Target, the omega subunit of DNA-directed RNA polymerase from Gammaproteobacteria: MARVTAEDCLLRIPNQFELTLVAAKRARQLARGAEARLPWGNHKSTVLSLREIADGYVGRDVLAEQDLPAIQQPKVDLEPLDASFDL

Starting binder, an antibody Fv with heavy and light variable domains: VH: QVQLVQSGAEVKKPGASVKVSCKGSGYTFTDYNIHWVRQAPGQRLEWIGEIAPNYGITRYNQKFKGRVTLTVDISASTAYMELSSLRSEDTAVYYCARMNVNRLNLDIWGQGTLVTVSS VL: DVVMTQSPLSLPVTPGEPASISCRSSQSLVRSNGNRFFNWYLQKPGQSPQLLIYGVSNRASGVPDRFSGSGSGTDFTLKISRVEAEDVGVYYCMQTLGGRYTFGQGTKVEIK

Co-folded model of the target and the binder:
Amino acid sequence: MARVTAEDCLLRIPNQFELTLVAAKRARQLARGAEARLPWGNHKSTVLSLREIADGYVGRDVLAEQDLPAIQQPKVDLEPLDASFDL
Amino acid sequence: QVQLVQSGAEVKKPGASVKVSCKGSGYTFTDYNIHWVRQAPGQRLEWIGEIAPNYGITRYNQKFKGRVTLTVDISASTAYMELSSLRSEDTAVYYCARMNVNRLNLDIWGQGTLVTVSS
Amino acid sequence: DVVMTQSPLSLPVTPGEPASISCRSSQSLVRSNGNRFFNWYLQKPGQSPQLLIYGVSNRASGVPDRFSGSGSGTDFTLKISRVEAEDVGVYYCMQTLGGRYTFGQGTKVEIK
């Protein structure tokens, strides 16, 4: 997966202040168990949110969405949190 | 009233360059990307590229990469497309259109600019 | 690149009758955030294209309710319930997946 750049995101949300707000809000949604619109791979919610914005899956409308309740993933087993990439 | 107004028709020889302008009015120019799309006679619409005005950030169809340059003049609310090394197959009507980035659609189109490339 | 294939390419119609245009994409355009990657445009004779349907099924401002869009995955349909003379022109589907924009070949609708 190619790295997401600030330019890729600004192409979709051409205002840095709004981009910061949208990215932060979406990252919180993902961290709270919202359904991702791209594969997680080994990304954290902060990177995944930027990828979703850069590819056009997420826009300004996210700012009007209600926050989700607590995370609903009871099958988060105690597997190692090792984020090794398979290259 | 929201509109995009393009510069007039151009006739060019092969190897020359053309620069088409697209002036936006009736909306906040920096809130929308400007896309360029062309239509050769009897052919489908073909996407050329887009530019985000606020930062001059561009994306190009690889078919045109190296020959096309998109720019903006924010103070004039005007976008420009320059196509170099013109060939006869570049004869087409060139449109600018603004993109609603939340919906990924081209909601307002310019009137089109005919560029004719002939020897 | 995602290839968009329209059928039919030519559609002669009688005013007052229904019309239907199909568009197929070479890749699925459906994602969890709905159908935002598929649009329809109409280019009337001598005019630039105009947005008709966005997000598969949403009519653009000012578009009459006789136009409706449907579909998902790779198969999309535009329907005109009762064709009027002003509906003549070339209809194009467009995809926007991954920031790469491609159009179908166009379907020319004309009065027979």

Residues are numbered sequentially along each chain, not by an antibody scheme, and binder residues are labelled heavy or light. All structures and binding outcomes here are computed predictions, not measurements.

The site has two main patches. Heavy CDR-H1 and CDR-H2 cover the target from E7 to Q16, surrounding target L11, while heavy E50 forms a salt bridge with target R12. Light CDR-L1 meets target R37 and Y57. Heavy CDR-H3 spans the patches, reaching target R12, G56 and R60.

Each variant is built on and compared with the template, the best design so far. Initially that is the starting binder.

## Variant 1

With heavy Y55N and heavy I57L, predicted affinity is lower, and the template stays. In the template, heavy Y55 lies against target L10 and Q16 and hydrogen bonds to the Q16 backbone, while heavy I57 covers target E7, L10 and L11. The variant cannot be placed reliably, so a poorer fit to this partly hydrophobic surface is only an inference.

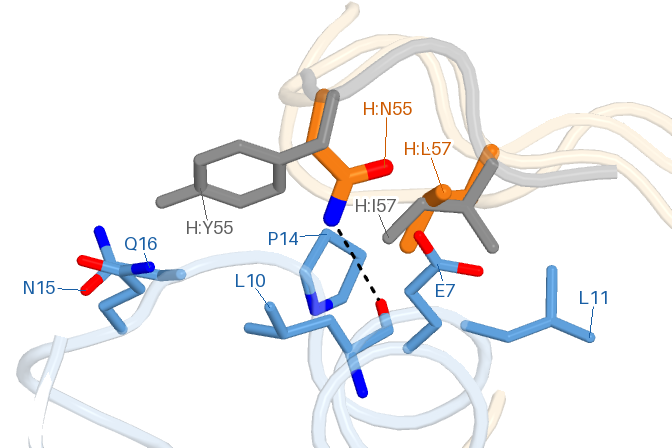
Heavy Y55N and I57L near target E7, L10, L11 and Q16, with old side chains gray, new ones orange and target residues blue. Throughout, dashed lines are the polar contacts of just the one model drawn; some don't hold up in repeat predictions, and the text doesn't count them.

## Variant 2

Heavy E50Y with heavy L104D comes out behind in the prediction and is dropped. Tyrosine removes the charge that paired heavy E50 with target R12, and aspartate puts a charge where heavy L104 rested on target G56. Either could be costly, but no dependable structure emerges to show the new contacts.

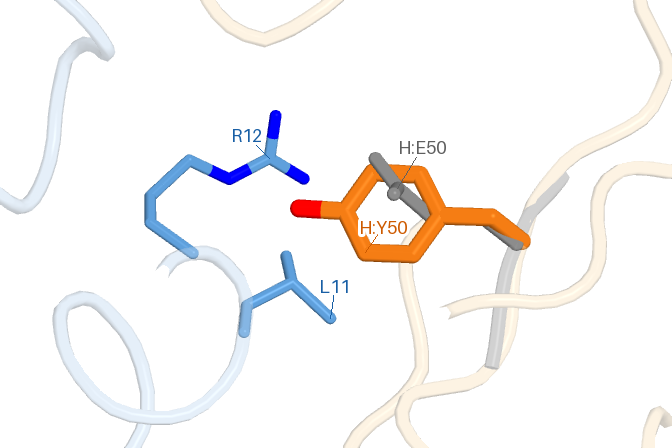
Heavy E50Y beside target L11 and R12, with the variant laid onto the template's pose.

## Variant 3

Combining heavy A52F and light R36N is predicted to be damaging, so neither is kept. Heavy A52 sits against target L11, where a phenyl ring may not fit. Light R36 hydrogen bonds to the backbone of target G56 and Y57, which the shorter asparagine may not reach. The variant's own binding geometry is uncertain.

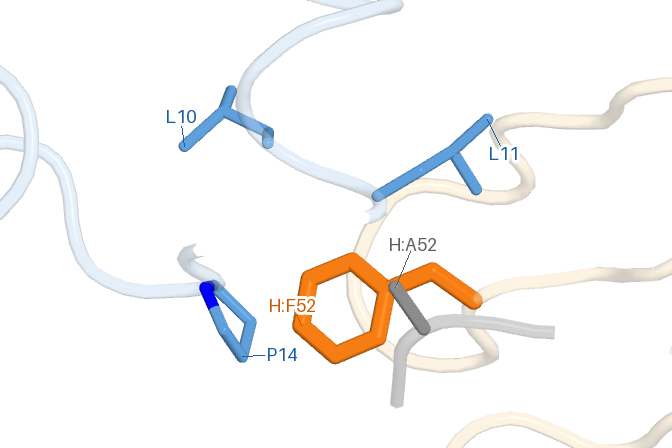
Heavy A52F near target L10, L11 and P14.

## Variant 4

Heavy Y55T and light N33W are predicted to be tolerated, with affinity about unchanged, and the template stays. Heavy T55 has none of the tyrosine's steady contacts, and heavy A52 leaves target L11. Light W33 still lies against target R37 and Y57 but lacks the asparagine's hydrogen bond to the Y57 backbone. Heavy Y55 is thus replaceable here, perhaps because the tryptophan's broad ring compensates.

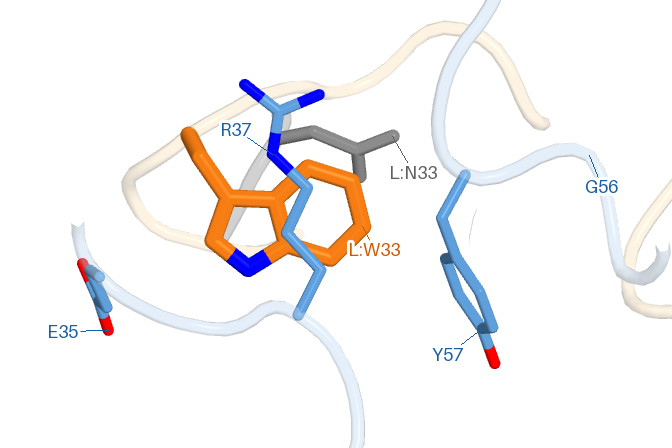
Light N33W among target E35, R37, G56 and Y57.

## Variant 5

After heavy R59P and light Y101W, the modelled interface deteriorates, and both are discarded. Heavy R59 touches target L11 and forms a salt bridge with target D8, though it sits near the like charge of target R12. Light Y101 hydrogen bonds to that same R12. With no trustworthy placement, the lost charge, the missing hydroxyl and backbone strain from proline all remain possible causes.

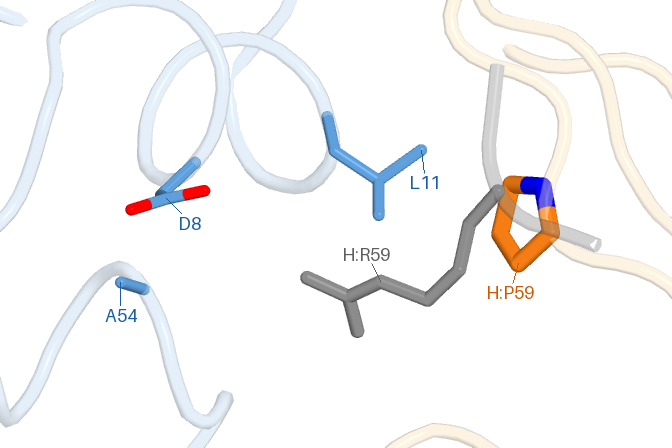
Heavy R59P with target D8, L11 and A54.

## Variant 6

Heavy Y55E plus light S32Y is expected to reduce affinity, leaving the template as it is. Glutamate replaces the ring against target L10 and Q16, while tyrosine enlarges the residue touching target R37. A charge beside leucine may be unfavorable, but the modelled complex is too uncertain to show what either edit does.

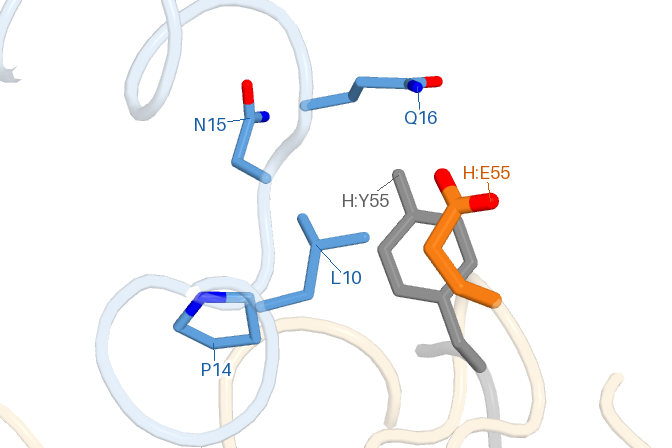
Heavy Y55E near target L10, P14, N15 and Q16.

## Variant 7

With heavy N33S and light S32Y, predicted affinity is much higher, and this variant becomes the template. Heavy S33 preserves the hydrogen bond to the target L11 backbone, and light Y32 preserves contact with target R37. Elsewhere, heavy A52 gains target P14, and heavy D31 hydrogen bonds to target N15 while approaching the like charge of target E18. Packing is lost between heavy N102 and target R60, and between light N33 and target R37.

The smaller serine may let CDR-H1 settle closer, and tyrosine offers arginine a broad face to lie on. Neither edit is tested alone, so the gain belongs to the pair.

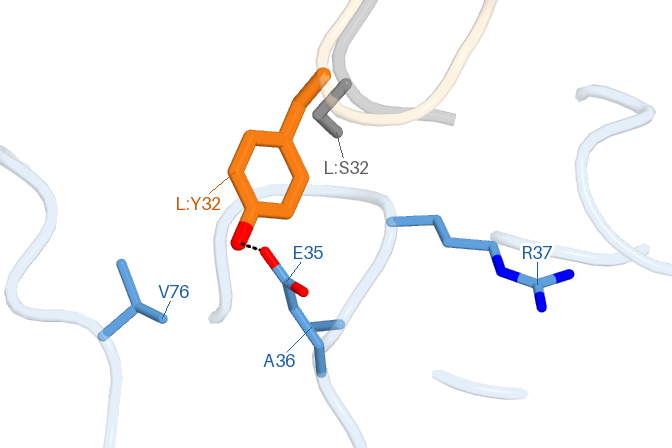
Light S32Y near target E35, A36 and R37, with the old binder laid onto the new pose.

## Variant 8

Heavy D31Y with heavy N102R falls far behind in the prediction and is not kept. Heavy D31 hydrogen bonds to target N15 and, through its backbone, to target R60. Heavy N102 bonds to target D61 and the backbone of target R60 and D61. Both replacements are bulkier and may disrupt these close polar contacts, although the variant has no reliable structure.

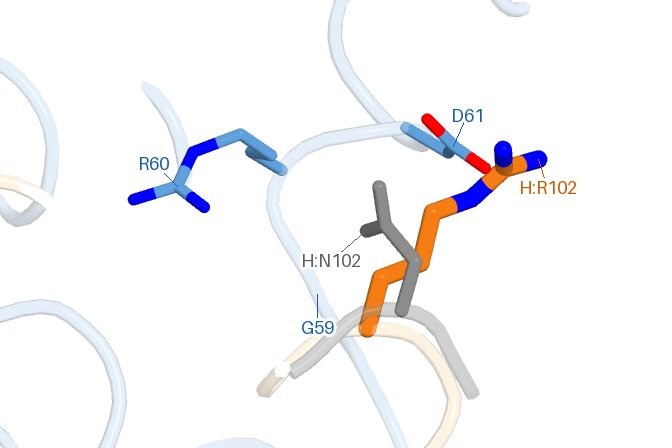
Heavy N102R beside target G59, R60 and D61, with the variant laid onto the template's pose.

## Variant 9

Heavy Y32E and heavy P53V lower predicted affinity, so the template stays. Heavy position 32 only grazes target P14 and R60 with either side chain, but valine loses the proline's contact with target P14. Heavy Y55 and V101 pick up that residue, while heavy D31 and S33 lose their hydrogen bonds to target N15 and L11. The proline may help hold these neighboring loops in register.

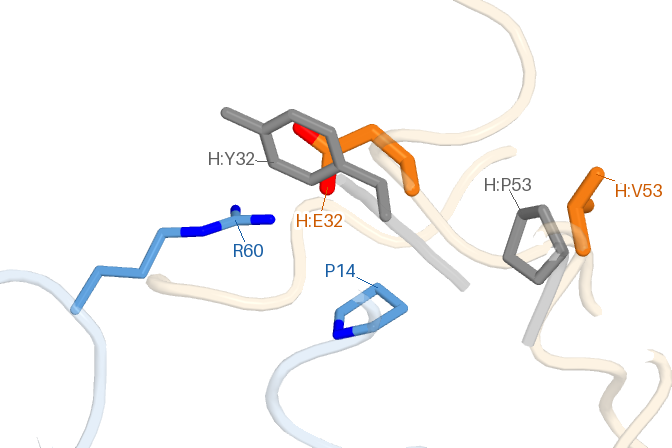
Heavy Y32E and P53V with target P14 and R60.

## Variant 10

With heavy D31E and light Y101N, the modelled interface deteriorates sharply, and both are dropped. Heavy E31 retains the backbone hydrogen bond to target R60 but no longer bonds to target N15. Light N101 loses the tyrosine's hydrogen bond to target R12, and the salt bridge from heavy E50 to that arginine also goes. Leaving target R12 without these partners plausibly contributes.

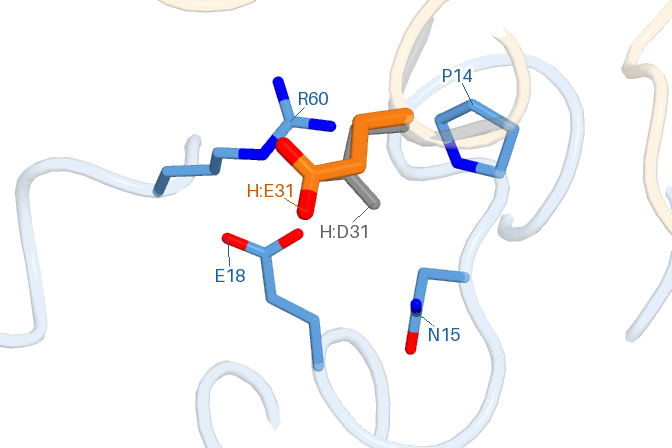
Heavy D31E among target P14, N15, E18 and R60.

## Variant 11

Heavy T30M together with heavy A52V is predicted to be severely damaging, and the template stands. Heavy T30 only brushes target P14 and N15, whereas heavy A52 fits against target L11 and P14. The variant's placement is unresolved. Crowding at heavy position 52 would fit both this result and variant 3, though each includes a second edit.

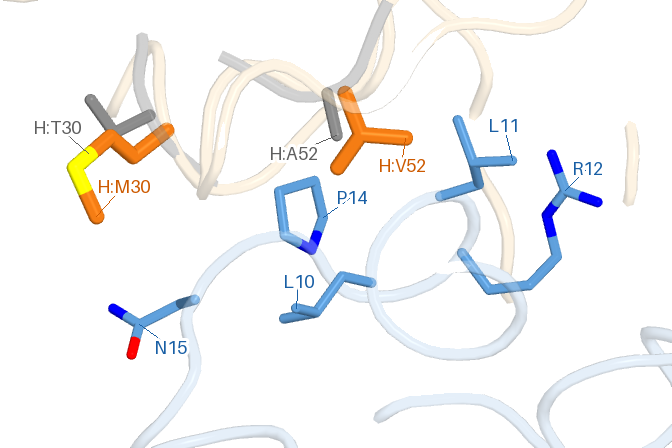
Heavy A52V and T30M near target L11, P14 and N15, with the variant laid onto the template's pose.

## Variant 12

Light N33Y with light G98R is expected to enhance affinity greatly, and both enter the template. Light N33 had only skimmed target E35, A36 and R37, whereas the tyrosine lies against target R37 and Y57. Light R98 just reaches target M1, where glycine made no lasting contact.

Across the interface, target R60 exchanges its hydrogen bond to the heavy D31 backbone for a salt bridge with that residue. It also gains a hydrogen bond with heavy Y32 and a backbone-to-backbone bond with heavy V101, which leaves target R12 and I13. The new ring may seat the whole binder better, but a contribution from light R98 cannot be excluded.

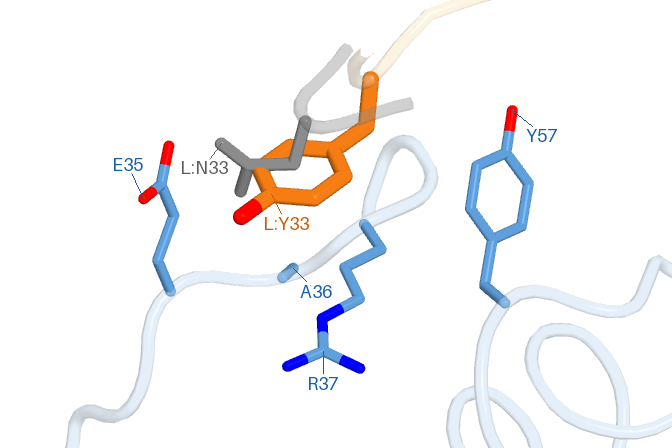
Light N33Y among target E35, A36, R37 and Y57.

## Variant 13

Heavy Y32N with light Y33P comes out behind in the prediction and is set aside. Heavy N32 loses the tyrosine's hydrogen bond to target R60. Light P33 loses target Y57 and scarcely meets target R37. The salt bridge from heavy R103 to target D61 also disappears. Both replacements seem too short to do the work of the tyrosines.

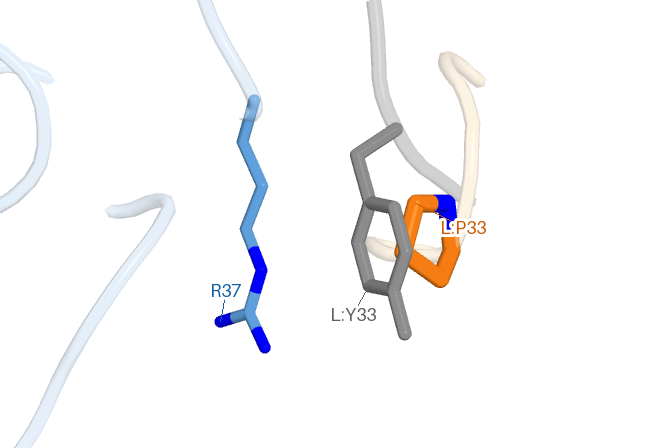
Light Y33P beside target R37, with the old binder laid onto the new pose.

## Variant 14

For heavy T30A and light Y33A, predicted affinity is much lower, and neither is retained. Heavy position 30 remains marginal. Light A33 still touches target R37 and Y57, but a methyl group offers far less surface than a ring. Target R60 loses the bonds it gained in variant 12, suggesting that the light-chain tyrosine helps position the heavy chain.

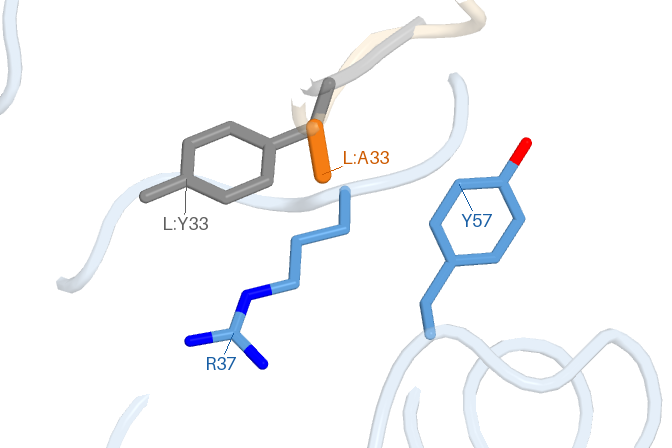
Light Y33A with target R37 and Y57, the old binder laid onto the new pose.

## Variant 15

Heavy I57V and light R31A are expected to reduce affinity, so the template stays. Valine, one carbon smaller, keeps target E7 and L11 but loses target L10. Light A31 touches target Y57 and gives up the arginine's salt bridge with target D55. Removing a like charge near target R51 apparently does not offset these losses, and the recently gained bonds to target R60 vanish again.

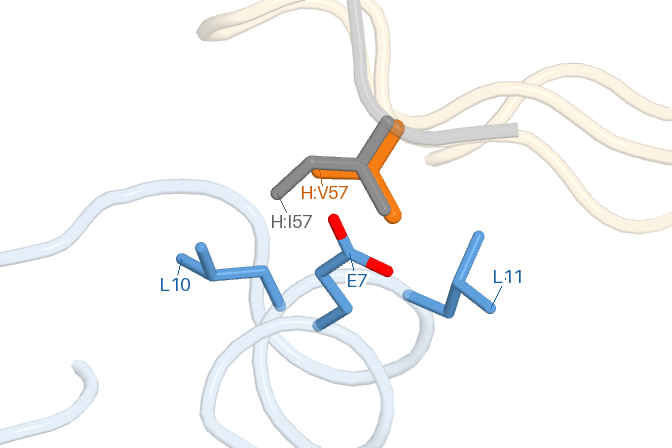
Heavy I57V against target E7, L10 and L11.

## Variant 16

Under heavy E50D and heavy N102R, the modelled interface deteriorates greatly, and the pair is discarded. Aspartate keeps the charge but may be too short to reach target R12. Arginine could in principle pair with target D61, yet may not fit where asparagine bonds to the backbone of target R60 and D61. No credible complex is available to check either idea.

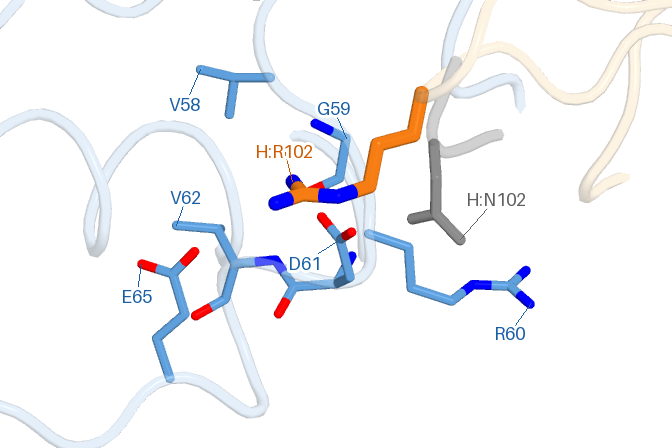
Heavy N102R near target G59, R60, D61 and E65, with the variant laid onto the template's pose.

## Variant 17

Heavy N102P plus light R100I is predicted to be strongly damaging and is not carried forward. Light position 100 has no stable target contact before or after. Heavy P102 only skims the target from G56 to D61, without the asparagine's hydrogen bonds, and target R60 loses its salt bridge. Proline cannot donate a hydrogen bond and constrains the loop, making it the likelier cause.

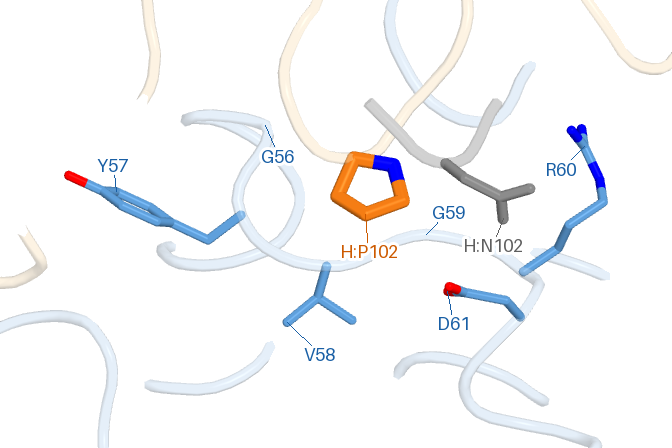
Heavy N102P alongside target G56 through D61.

## Variant 18

Heavy P53V with light R31L comes out far behind in the prediction, leaving the template unchanged. Valine again loses target P14, and heavy S33 again loses its bond to the target L11 backbone. Light L31 trades the salt bridge with target D55 for contact with target Y57, and target R60 loses its salt bridge too. Disturbing both patches at once may explain the size of the drop.

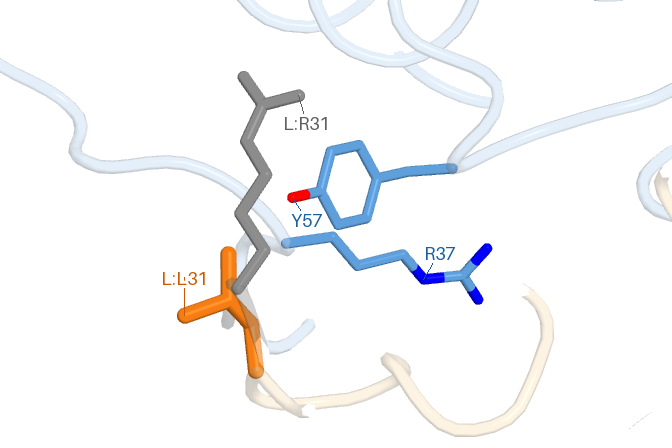
Light R31L near target R37 and Y57, with the old binder laid onto the new pose.

## The resulting design

The overall best is variant 12, with predicted affinity far above the start and a confidently modelled interface. It carries heavy N33S and light S32Y, N33Y and G98R.

Its sequence: VH: QVQLVQSGAEVKKPGASVKVSCKGSGYTFTDYSIHWVRQAPGQRLEWIGEIAPNYGITRYNQKFKGRVTLTVDISASTAYMELSSLRSEDTAVYYCARMNVNRLNLDIWGQGTLVTVSS VL: DVVMTQSPLSLPVTPGEPASISCRSSQSLVRYYGNRFFNWYLQKPGQSPQLLIYGVSNRASGVPDRFSGSGSGTDFTLKISRVEAEDVGVYYCMQTLRGRYTFGQGTKVEIK

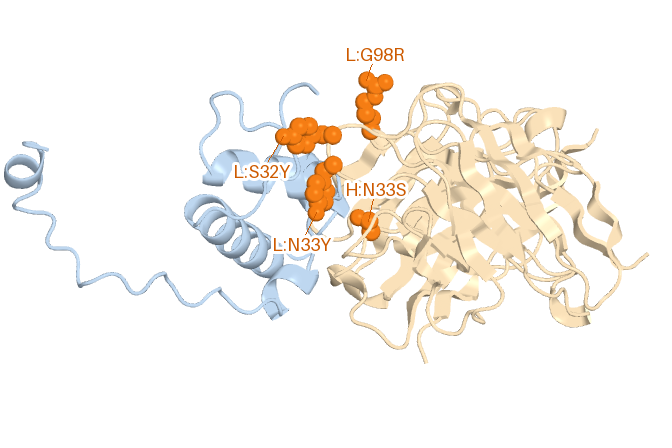
The final complex, with the target pale blue, the binder pale orange and side chains that differ from the start as orange spheres.

## What this target wants from a binder

Because all edits come in pairs, preferences at single positions are inferences. In CDR-L1, the predictions favor aromatic side chains: light Y32 against target R37, L38 and P39, and light Y33 against target R37 and Y57. Beside them, light R31 supplies a positive partner for target D55.

Around target L10, L11 and P14, they favor a close fit, with small residues at heavy 33 and 52, proline at heavy 53 and isoleucine at heavy 57. Heavy E50 offers target R12 both charge and reach. Heavy 55 allows some latitude, at least for threonine alongside light W33.

At target R60 and D61, they favor a polar network, with salt bridges from heavy D31 and R103 and hydrogen bonds from heavy Y32, heavy N102 and the heavy V101 backbone.

The predictions argue against enlarging heavy A52, replacing light Y33 with a small residue, putting arginine or proline at heavy 102, and removing the partners of target R12, D55 or R60. Even conservative edits, such as heavy E50D, D31E and I57V, appear in variants with lower predicted affinity, so side-chain length deserves as much care as chemical class.